The surface this nanobody covers runs across helices, short strands and connecting loops, mixing hydrophobic side chains with polar and charged ones. It belongs to a metalloregulator of the ArsR/SmtB transcription factor family, from Gammaproteobacteria. Nothing here is measured: the structures are predictions, and each change in binding is a computational model's judgment of them.

Target sequence: MNQIDISPLALFKCLAQDTRLKTLLLLSEKGPLCVCDLTESLKLSQPKISRHLADLRACQLVTDERRGKWVYYHLNPALPHWVTSVLNTTLNNNSEYLGEALSQLCCATTCD

Starting nanobody: QVQLQESGGGLVQAGGSLRLSCAASGRTFSKYNMGWFRQAPGKEREFVTAIAAYNGFTNYADSVKGRFTISRDNAKNTAYLQMNSLKPEDTAVYYCAGNSGWILYSSDFIDYWGQGTQVTVSS

Structure prediction before any mutation:
Amino acid sequence: MNQIDISPLALFKCLAQDTRLKTLLLLSEKGPLCVCDLTESLKLSQPKISRHLADLRACQLVTDERRGKWVYYHLNPALPHWVTSVLNTTLNNNSEYLGEALSQLCCATTCD
Amino acid sequence: QVQLQESGGGLVQAGGSLRLSCAASGRTFSKYNMGWFRQAPGKEREFVTAIAAYNGFTNYADSVKGRFTISRDNAKNTAYLQMNSLKPEDTAVYYCAGNSGWILYSSDFIDYWGQGTQVTVSS
């Protein structure tokens, strides 16, 4: 698969917002999620989450896929390894940053 | 700590089927994303499929879409790989993988690997 070309500055500019960073880290941890999963996890309104997802799509960091009746957002599979490594290293070394968001996802999904 | 043990590998004729199992022990299985990788002789270990713990979302490598199905049974602490319409190109050692984060399209950050089970598809 061909990888997208994203500069370090473009990546970090896109990540320099709390909701966008948390969203990407949640996707790195949990895999694909729907908008309602993200609203429950981040305790933000659905319109705000949808706007942040649009910003992440514009940065080429996420894509979406329809599965059944729901749209799932996931990390762009074309991201170069250095980008996914930044996300994974951040997640693995900063568990407190996501702690509340992860606890609020619980075992059941509201999108289903 | 999680320990993973694969089973169900073997020799099968082209067009045949096998079901691999990956039994997990130690920690709570239900919170780990699970996946399967494979390694043919002389090649790098490659992604085959993954299933998310949170919502059961599945991904497949293009080479196996429509033929392979991943599933999990949290009550039995087991992940499964149903392999149908097997081809000689599917011959490899198959490794179960478990990860607290999502199993991305590479093996860079996998927490737990099984020992592997050989699958051989004869023509």
């Amino acid at each position: 698969m061909n990888q997208i070309d994203i500069s370090p500055l473009a990546l970090f500019k896109c990540l320099a917002q709390d909701t966008r960073l948390k969203t990407l880290l949640l996707l790195s941890e949990k895999g694909p999620l729907c908008v309602c999963d993200l609203t429950e996890s981040l305790k933000l309104s659905q319109p705000k989450i949808s706007r942040h997802l649009a910003d992440l799509r514009a940065c080429q960091l996420v894509t979406d896929e329809r599965r059944g009746k729901w749209v799932y957002y996931h990390l762009n599979p074309a991201l170069p390894h250095w980008v996914t490594s930044v996300l994974n290293t951040t997640l693995n070394n900063n568990s407190e940053y996501l702690g509340e968001a992860l606890s609020q996802l619980c075992c059941a999904t509201t999108c289903d | 700590q999680v320990q993973l043990q694969e089973s169900g590998g073997g020799l099968v004729q082209a067009g045949g089927s096998l079901r691999l199992s990956c039994a997990a022990s130690g920690r709570t299985f239900s919170k780990y994303n699970m996946g399967w990788f494979r390694q043919a002789p002389g090649k790098e270990r490659e992604f085959v499929t993954a299933i998310a713990a949170y919502n059961g979302f599945t991904n497949y490598a293009d080479s196996v879409k429509g033929r392979f199905t991943i599933s999990r049974d949290n009550a039995k602490n087991t992940a499964y790989l149903q392999m149908n319409s097997l081809k000689p190109e599917d011959t490899a050692v198959y490794y179960c993988a478990g990860n607290s984060g999502w199993i991305l399209y590479s093996s860079d950050f996998i927490d737990y690997w099984g020992q592997g089970t050989q699958v051989t598809v004869s023509s």

Residues are numbered sequentially along each chain, with no antibody numbering scheme. Every mutation is in the nanobody, and each variant is built on and compared with the baseline, the best design so far.

What does Y54D do in CDR2? It is predicted to diminish binding sharply. Tyr54 lies against the target's Lys30, Leu33, Asp37 and Leu105, and hydrogen-bonds to Asp37 and the backbone of Leu105 and Ala108. With aspartate, the model finds no reliable placement for the nanobody. Losing the ring probably uncovers the leucines, while the new negative charge would sit near Asp37.

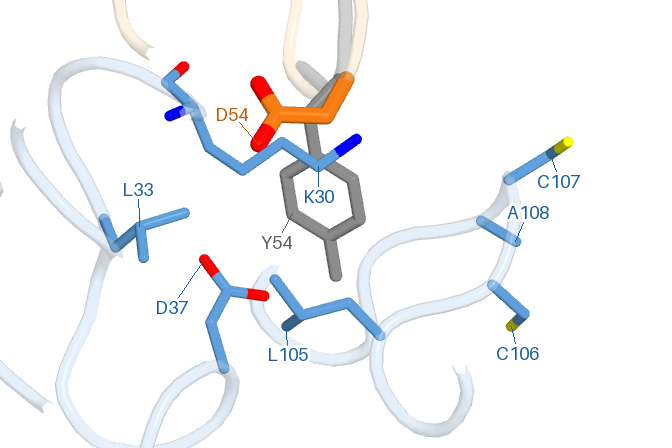
Y54D laid onto the baseline pose near the target's Lys30, Leu33, Asp37 and Leu105, with the old side chain gray, the new one orange and target residues blue. Only one of the repeated predictions is pictured each time, with dashes for its possible hydrogen bonds; the description keeps to bonds found in a majority of the models.

How does N33H fare in CDR1? Predicted binding is about the same, and the baseline stays. Histidine keeps the hydrogen bond that Asn33 makes to the backbone of the target's Glu29. It also reaches Lys30, but the nanobody's Tyr54 loses touch with that lysine, so the changes may cancel.

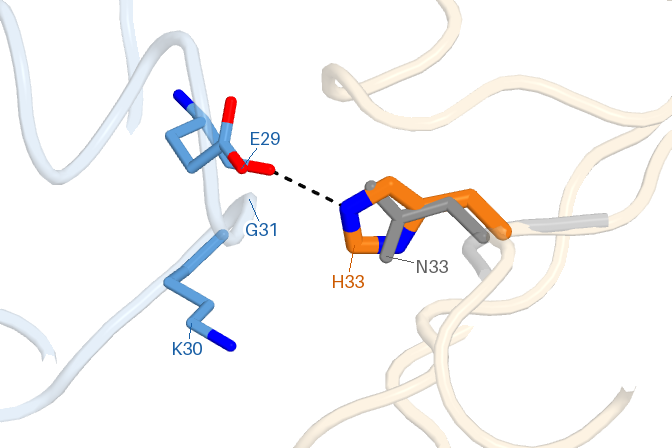
N33H beside the target's Glu29, Lys30 and Gly31.

What happens when Y54F in CDR2 joins G101N in CDR3? This variant is more likely to bind, by the model, and becomes the baseline. Phe54 gives up tyrosine's hydrogen bonds but stays against the target's Lys30, Leu33 and Leu105 and touches Thr110, suggesting that the ring matters more than the hydroxyl. Where Gly101 only grazes the target, Asn101 meets Glu29 and Leu91 and hydrogen-bonds to Asn88.

The nanobody's Ile103 also settles against the target's Ser28, Leu87 and Asn88, while Asn33 loses its backbone bond. The fuller CDR3 contact is a plausible source of the gain, but neither mutation is tested alone.

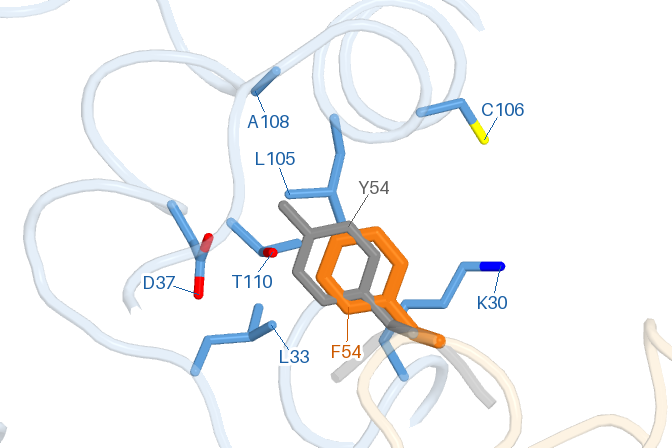
Y54F among the target's Lys30, Leu33, Asp37, Leu105 and Thr110.

What is the effect of F109V in CDR3? The model expects it to diminish binding. Phe109 spreads over the target's His81, Thr84, Ser85 and Asn88, along one helix, whereas valine reaches only Asn88. It seems to surrender that coverage without offering these polar residues anything in return.

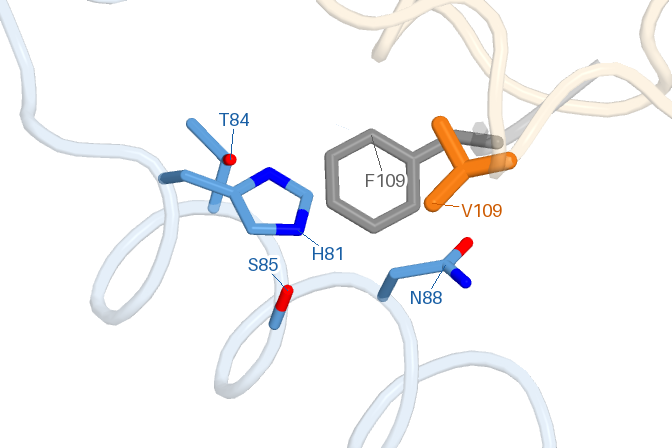
F109V facing the target's His81, Thr84, Ser85 and Asn88.

How do N33G in CDR1 and T58V in CDR2 work together? The pair is far less likely to bind, by the model, and yields no dependable complex. In the baseline, Asn33 only brushes the target's Glu29, and Thr58 bonds to Arg67 through its backbone, which valine could in principle do too. The contacts therefore explain little. Either mutation might disturb the shape of its loop.

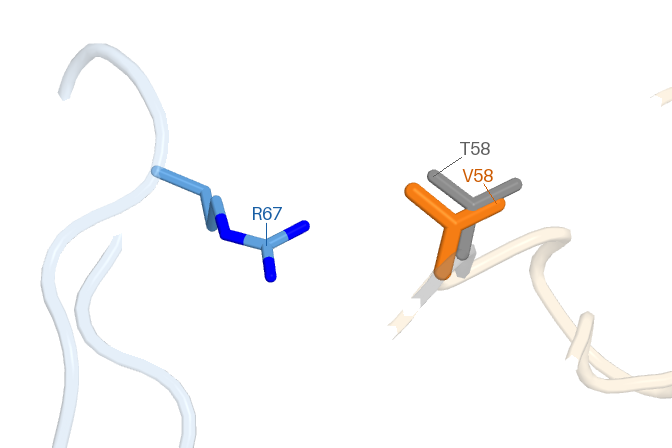
T58V next to the target's Arg67.

What comes of N55Y in CDR2? Predicted binding falls steeply. Asn55 hydrogen-bonds to the backbone of the target's Pro32, in a loop, and with tyrosine the nanobody has no convincing position. A bulky ring probably cannot reproduce the short reach of the amide and may crowd the site.

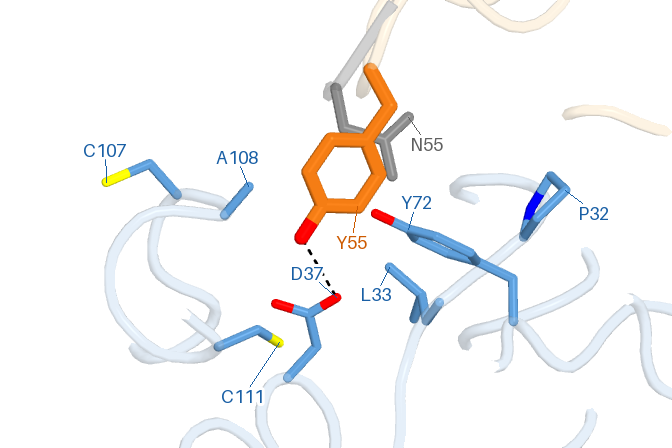
N55Y near the target's Pro32, Leu33, Asp37 and Tyr72.

What about W102H with S106N, both in CDR3? Together they are predicted to boost binding, and both enter the baseline. His102 preserves tryptophan's backbone-to-backbone hydrogen bonds with the target's Ser28 and Glu29, as well as its contact with Lys30, Gly31 and Pro32. Ser106 hardly reaches the target's His81, but Asn106 rests against it and hydrogen-bonds to Thr84, while the nanobody's Phe109 lets go of His81. The visible additions are at position 106, though this variant cannot divide the credit.

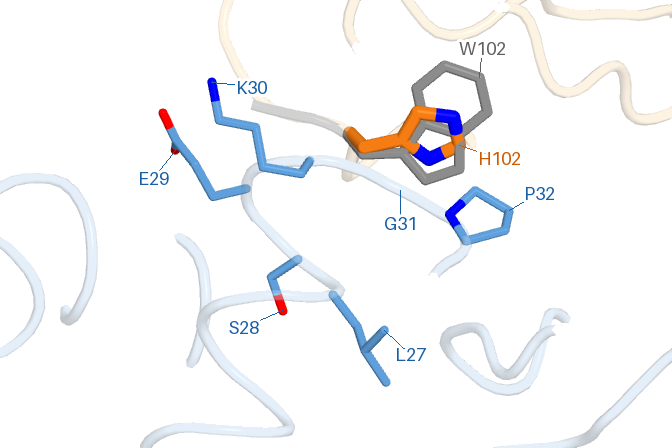
W102H along the target's stretch from Leu27 to Pro32.

Where do F57N in CDR2 and N106L in CDR3 lead? They are predicted to diminish binding greatly, leaving the arrangement of the complex uncertain. Phe57 lies against the target's Pro32, Arg67 and Tyr72, all good partners for an aromatic face, which asparagine lacks. Leucine, in turn, cannot make the hydrogen bond from Asn106 to the target's Thr84. Either loss could be responsible.

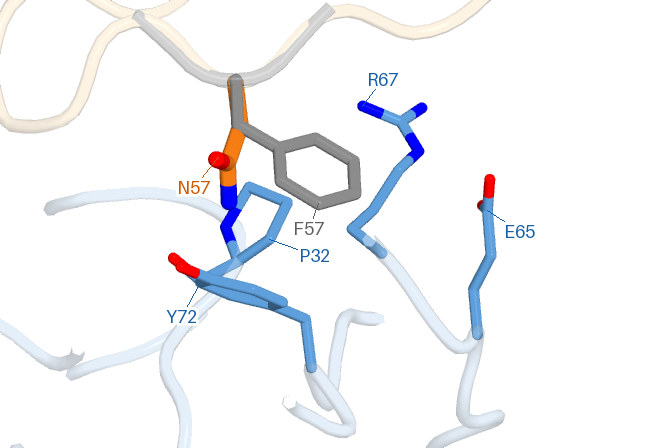
F57N laid onto the baseline pose near the target's Pro32, Glu65, Arg67 and Tyr72.

How does the design respond to F109D in CDR3? It becomes more likely to bind, by the model, and Asp109 is carried forward. Phenylalanine simply leans on the target's Thr84, Ser85 and Asn88, whereas aspartate hydrogen-bonds to His81, Thr84 and Asn88. The nanobody's Asp108 also takes over contact with His81 from Asn106. Since valine does worse here, the benefit probably comes from matching the helix's hydrogen-bond donors rather than from a smaller side chain.

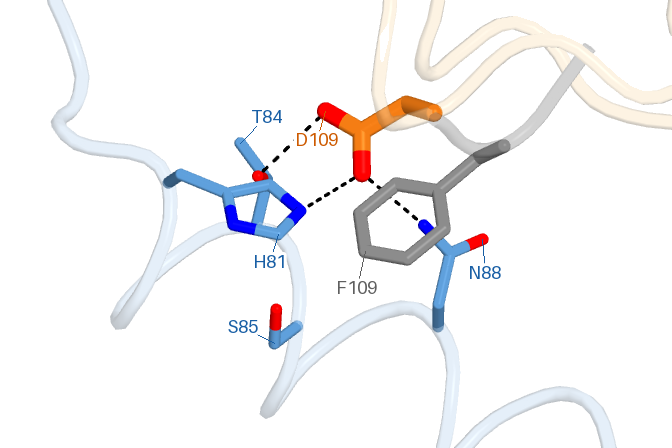
F109D beside the target's His81, Thr84, Ser85 and Asn88.

What if H102W returns tryptophan to CDR3? The model predicts a large drop in binding. Trp102 keeps the backbone bonds to the target's Ser28 and Glu29 and still touches Gly31 and Pro32, losing only Lys30. That modest difference hardly explains the size of the drop, though the larger ring may fit less comfortably. The comparison does show that histidine is preferred in this baseline.

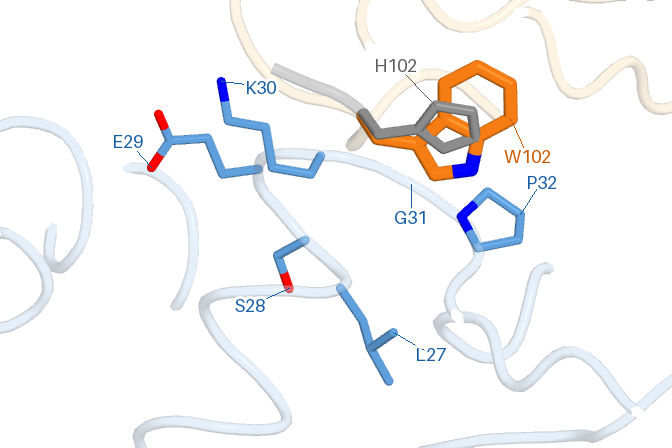
H102W against the target's Ser28, Glu29, Lys30, Gly31 and Pro32.

And if H102W is combined with Y105S, also in CDR3? This variant is much less likely to bind, by the model, and cannot be placed with confidence. It replaces both His102, which follows the target from Ser28 to Pro32, and Tyr105, whose ring rests on the target's Pro77. Tryptophan alone still gives a defined complex, so the serine may be what unsettles the placement.

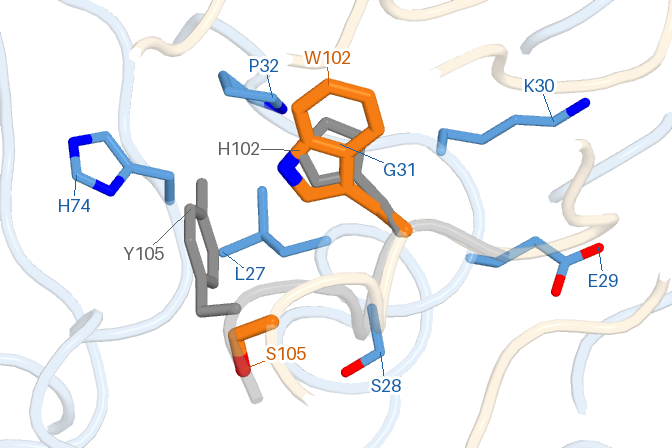
H102W and Y105S with the target's Leu27 to Pro32 and His74.

What follows from N99S and D109F in CDR3? Predicted binding is greatly diminished. Position 99 has no consistent target contact with either side chain. Phe109 returns to the target's Thr84, Ser85 and Asn88 without aspartate's hydrogen bonds. Although the nanobody's Asn106 engages His81 and Thr84, Asn101 leaves the target's Glu29 and Leu91, and His102 loses its backbone bond to Glu29. This fits a preference for Asp109, but Ser99 may also alter the loop.

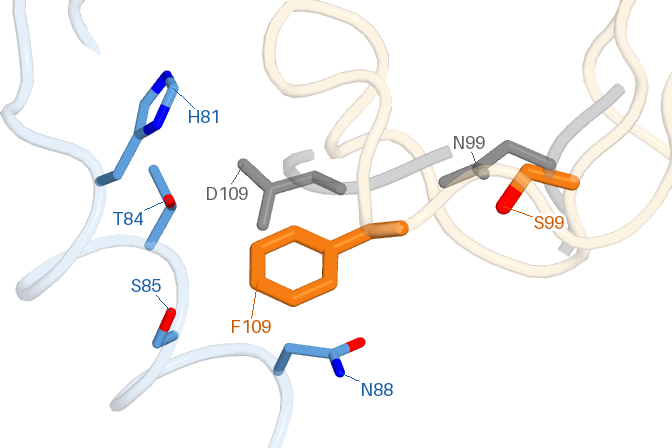
D109F and N99S, with the target's His81, Thr84, Ser85 and Asn88.

How do S100R and H102W fare as a pair in CDR3? They make the design less likely to bind, by the model. Arg100, like serine, only skims the target's Glu29, with no salt bridge evident. Trp102 again lacks the Lys30 contact, while the nanobody's Asn101 gains a hydrogen bond to the target's Asn92. The decline is milder than with H102W alone, so arginine may compensate in part.

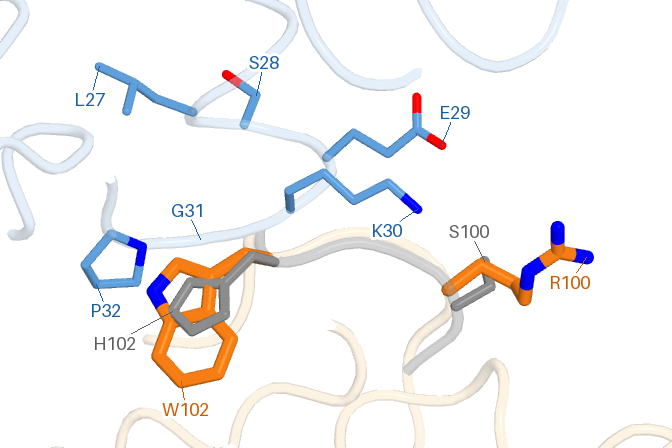
H102W and S100R by the target's stretch from Leu27 to Pro32.

What does Y105V do in CDR3? It is predicted to diminish binding severely, and no trustworthy complex emerges. Tyr105 rests on the target's Pro77, in a loop. Valine is hydrophobic, but it has neither tyrosine's reach nor its polar tip, and either could matter.

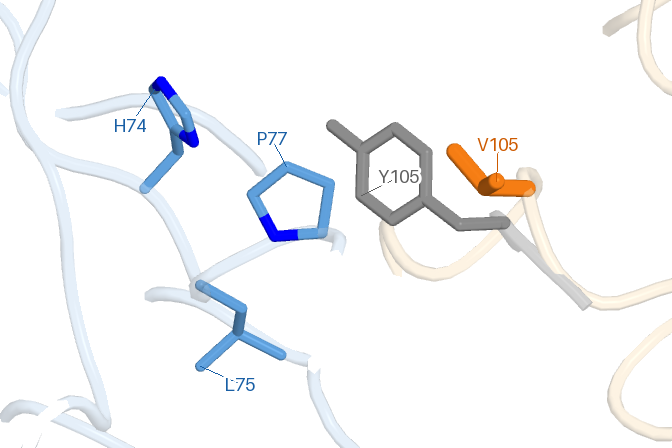
Y105V near the target's His74, Leu75 and Pro77.

What results from pairing N99S with H102W in CDR3? The variant is far less likely to bind, by the model. Ser99, like asparagine, makes no lasting target contact, and Trp102 keeps its backbone bonds but misses the target's Lys30. The nanobody's Asn101 slips from Glu29 and Leu91 and its Ile103 from Leu87, although Asn106 gains a bond to the target's His81. Asn101 loses the same partners in both N99S variants, hinting that Asn99 supports the loop. Still, H102W alone causes a large drop.

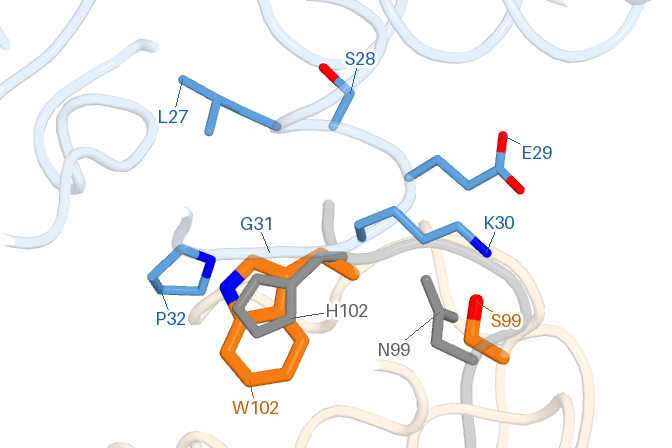
H102W and N99S, with the target's Leu27 to Pro32.

How does Y105S behave by itself? The model expects a steep loss of binding and cannot settle on a placement. Serine keeps a hydroxyl but holds it close to the backbone, with no ring to cover the target's Pro77. This mutation is thus enough to unsettle the prediction without H102W.

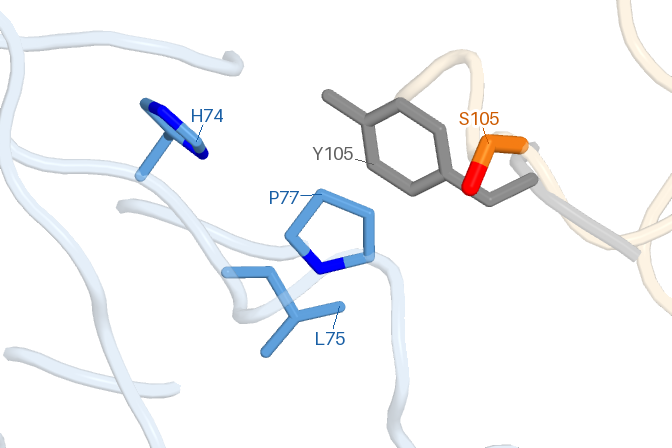
Y105S laid onto the baseline pose near the target's His74, Leu75 and Pro77.

What happens with N101D and D108Y in CDR3? They are predicted to diminish binding heavily, with no credible complex. Asn101 touches the target's Glu29 and Leu91 and bonds to Asn88, so aspartate would bring a negative charge beside a glutamate. Tyrosine would add bulk and remove charge where Asp108 meets the target's His81. Both are plausible causes, and the variant does not separate them.

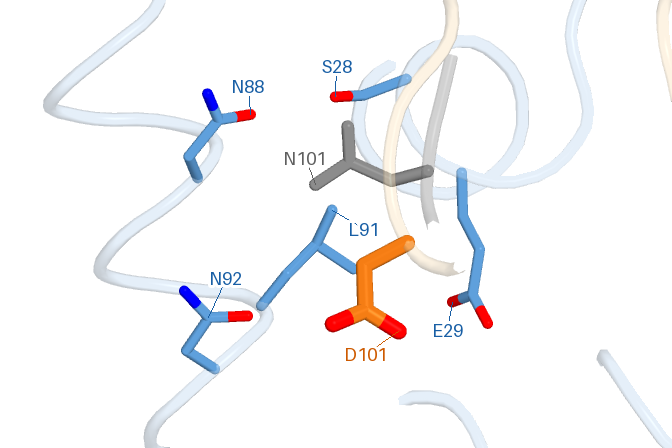
N101D among the target's Ser28, Glu29, Asn88, Leu91 and Asn92.

What is the effect of Y105F in CDR3? It leaves the nanobody much less likely to bind, by the model, and its position unresolved. Phenylalanine keeps the ring that meets the target's Pro77 and lacks only the hydroxyl. Taken with valine and serine, this suggests that the site needs both features. Tyr105 shows no hydrogen bond to the target, however, so the hydroxyl's role is unexplained.

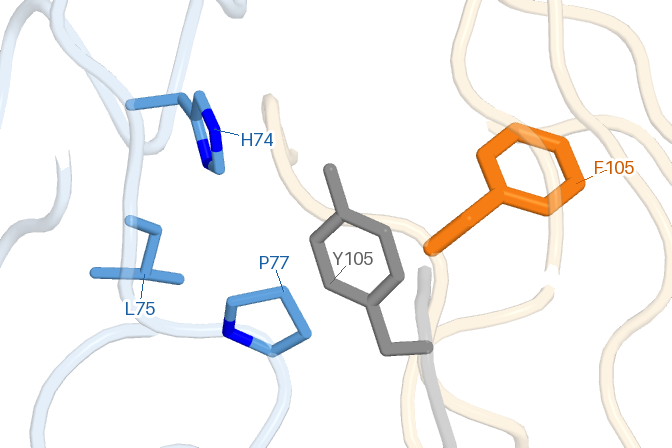
Y105F laid onto the baseline pose beside the target's His74, Leu75 and Pro77.

How does I103S fare in CDR3? Predicted binding drops sharply, and the model offers no firm placement. Ile103 fits against the target's Ser28, Thr84, Leu87 and Asn88, bridging helical segments that are far apart in sequence. Small, polar serine would probably leave a gap there and lose the hydrophobic contact with Leu87.

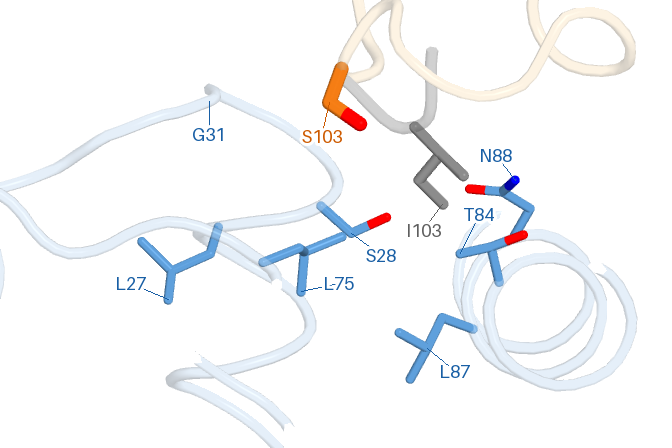
I103S among the target's Ser28, Thr84, Leu87 and Asn88.

The best design overall carries Y54F, G101N, W102H, S106N and F109D. By the model, it is far more likely to bind than the starting nanobody, and its interface is predicted with confidence.

Final nanobody: QVQLQESGGGLVQAGGSLRLSCAASGRTFSKYNMGWFRQAPGKEREFVTAIAAFNGFTNYADSVKGRFTISRDNAKNTAYLQMNSLKPEDTAVYYCAGNSNHILYNSDDIDYWGQGTQVTVSS

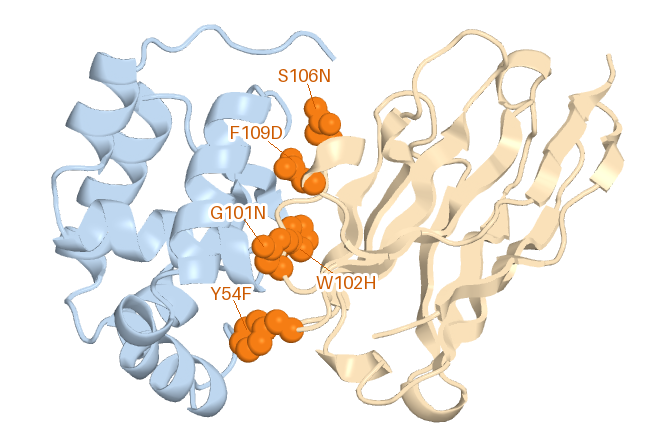
The whole final complex, with the target pale blue, the nanobody pale orange and the side chains that differ from the start as orange spheres.

On this target, the predictions favor a binder that grips with both CDR2 and CDR3. In CDR2, they favor an aromatic ring at 54 over the target's Leu33 and Leu105, and a compact asparagine at 55 for the backbone of Pro32. Phe57 covers the target's Pro32, Arg67 and Tyr72, and the backbone of Thr58 bonds to Arg67, though neither position is tested alone.

In CDR3, they favor histidine at 102, with its backbone paired to the target's Ser28 and Glu29, a hydrophobic isoleucine at 103 against Leu87, and tyrosine at 105 over Pro77. The polar helix face bearing the target's His81, Thr84 and Asn88 is best met by hydrogen-bonding partners, most clearly Asp109 and probably Asn101.

The predictions argue against aspartate at 54, tyrosine at 55, tryptophan at 102, serine at 103, nonpolar side chains at 109, and replacing Tyr105, even with phenylalanine. With less certainty, they also discourage a negative charge at 101 and changing Asn99, which may shape the loop without contacting the target.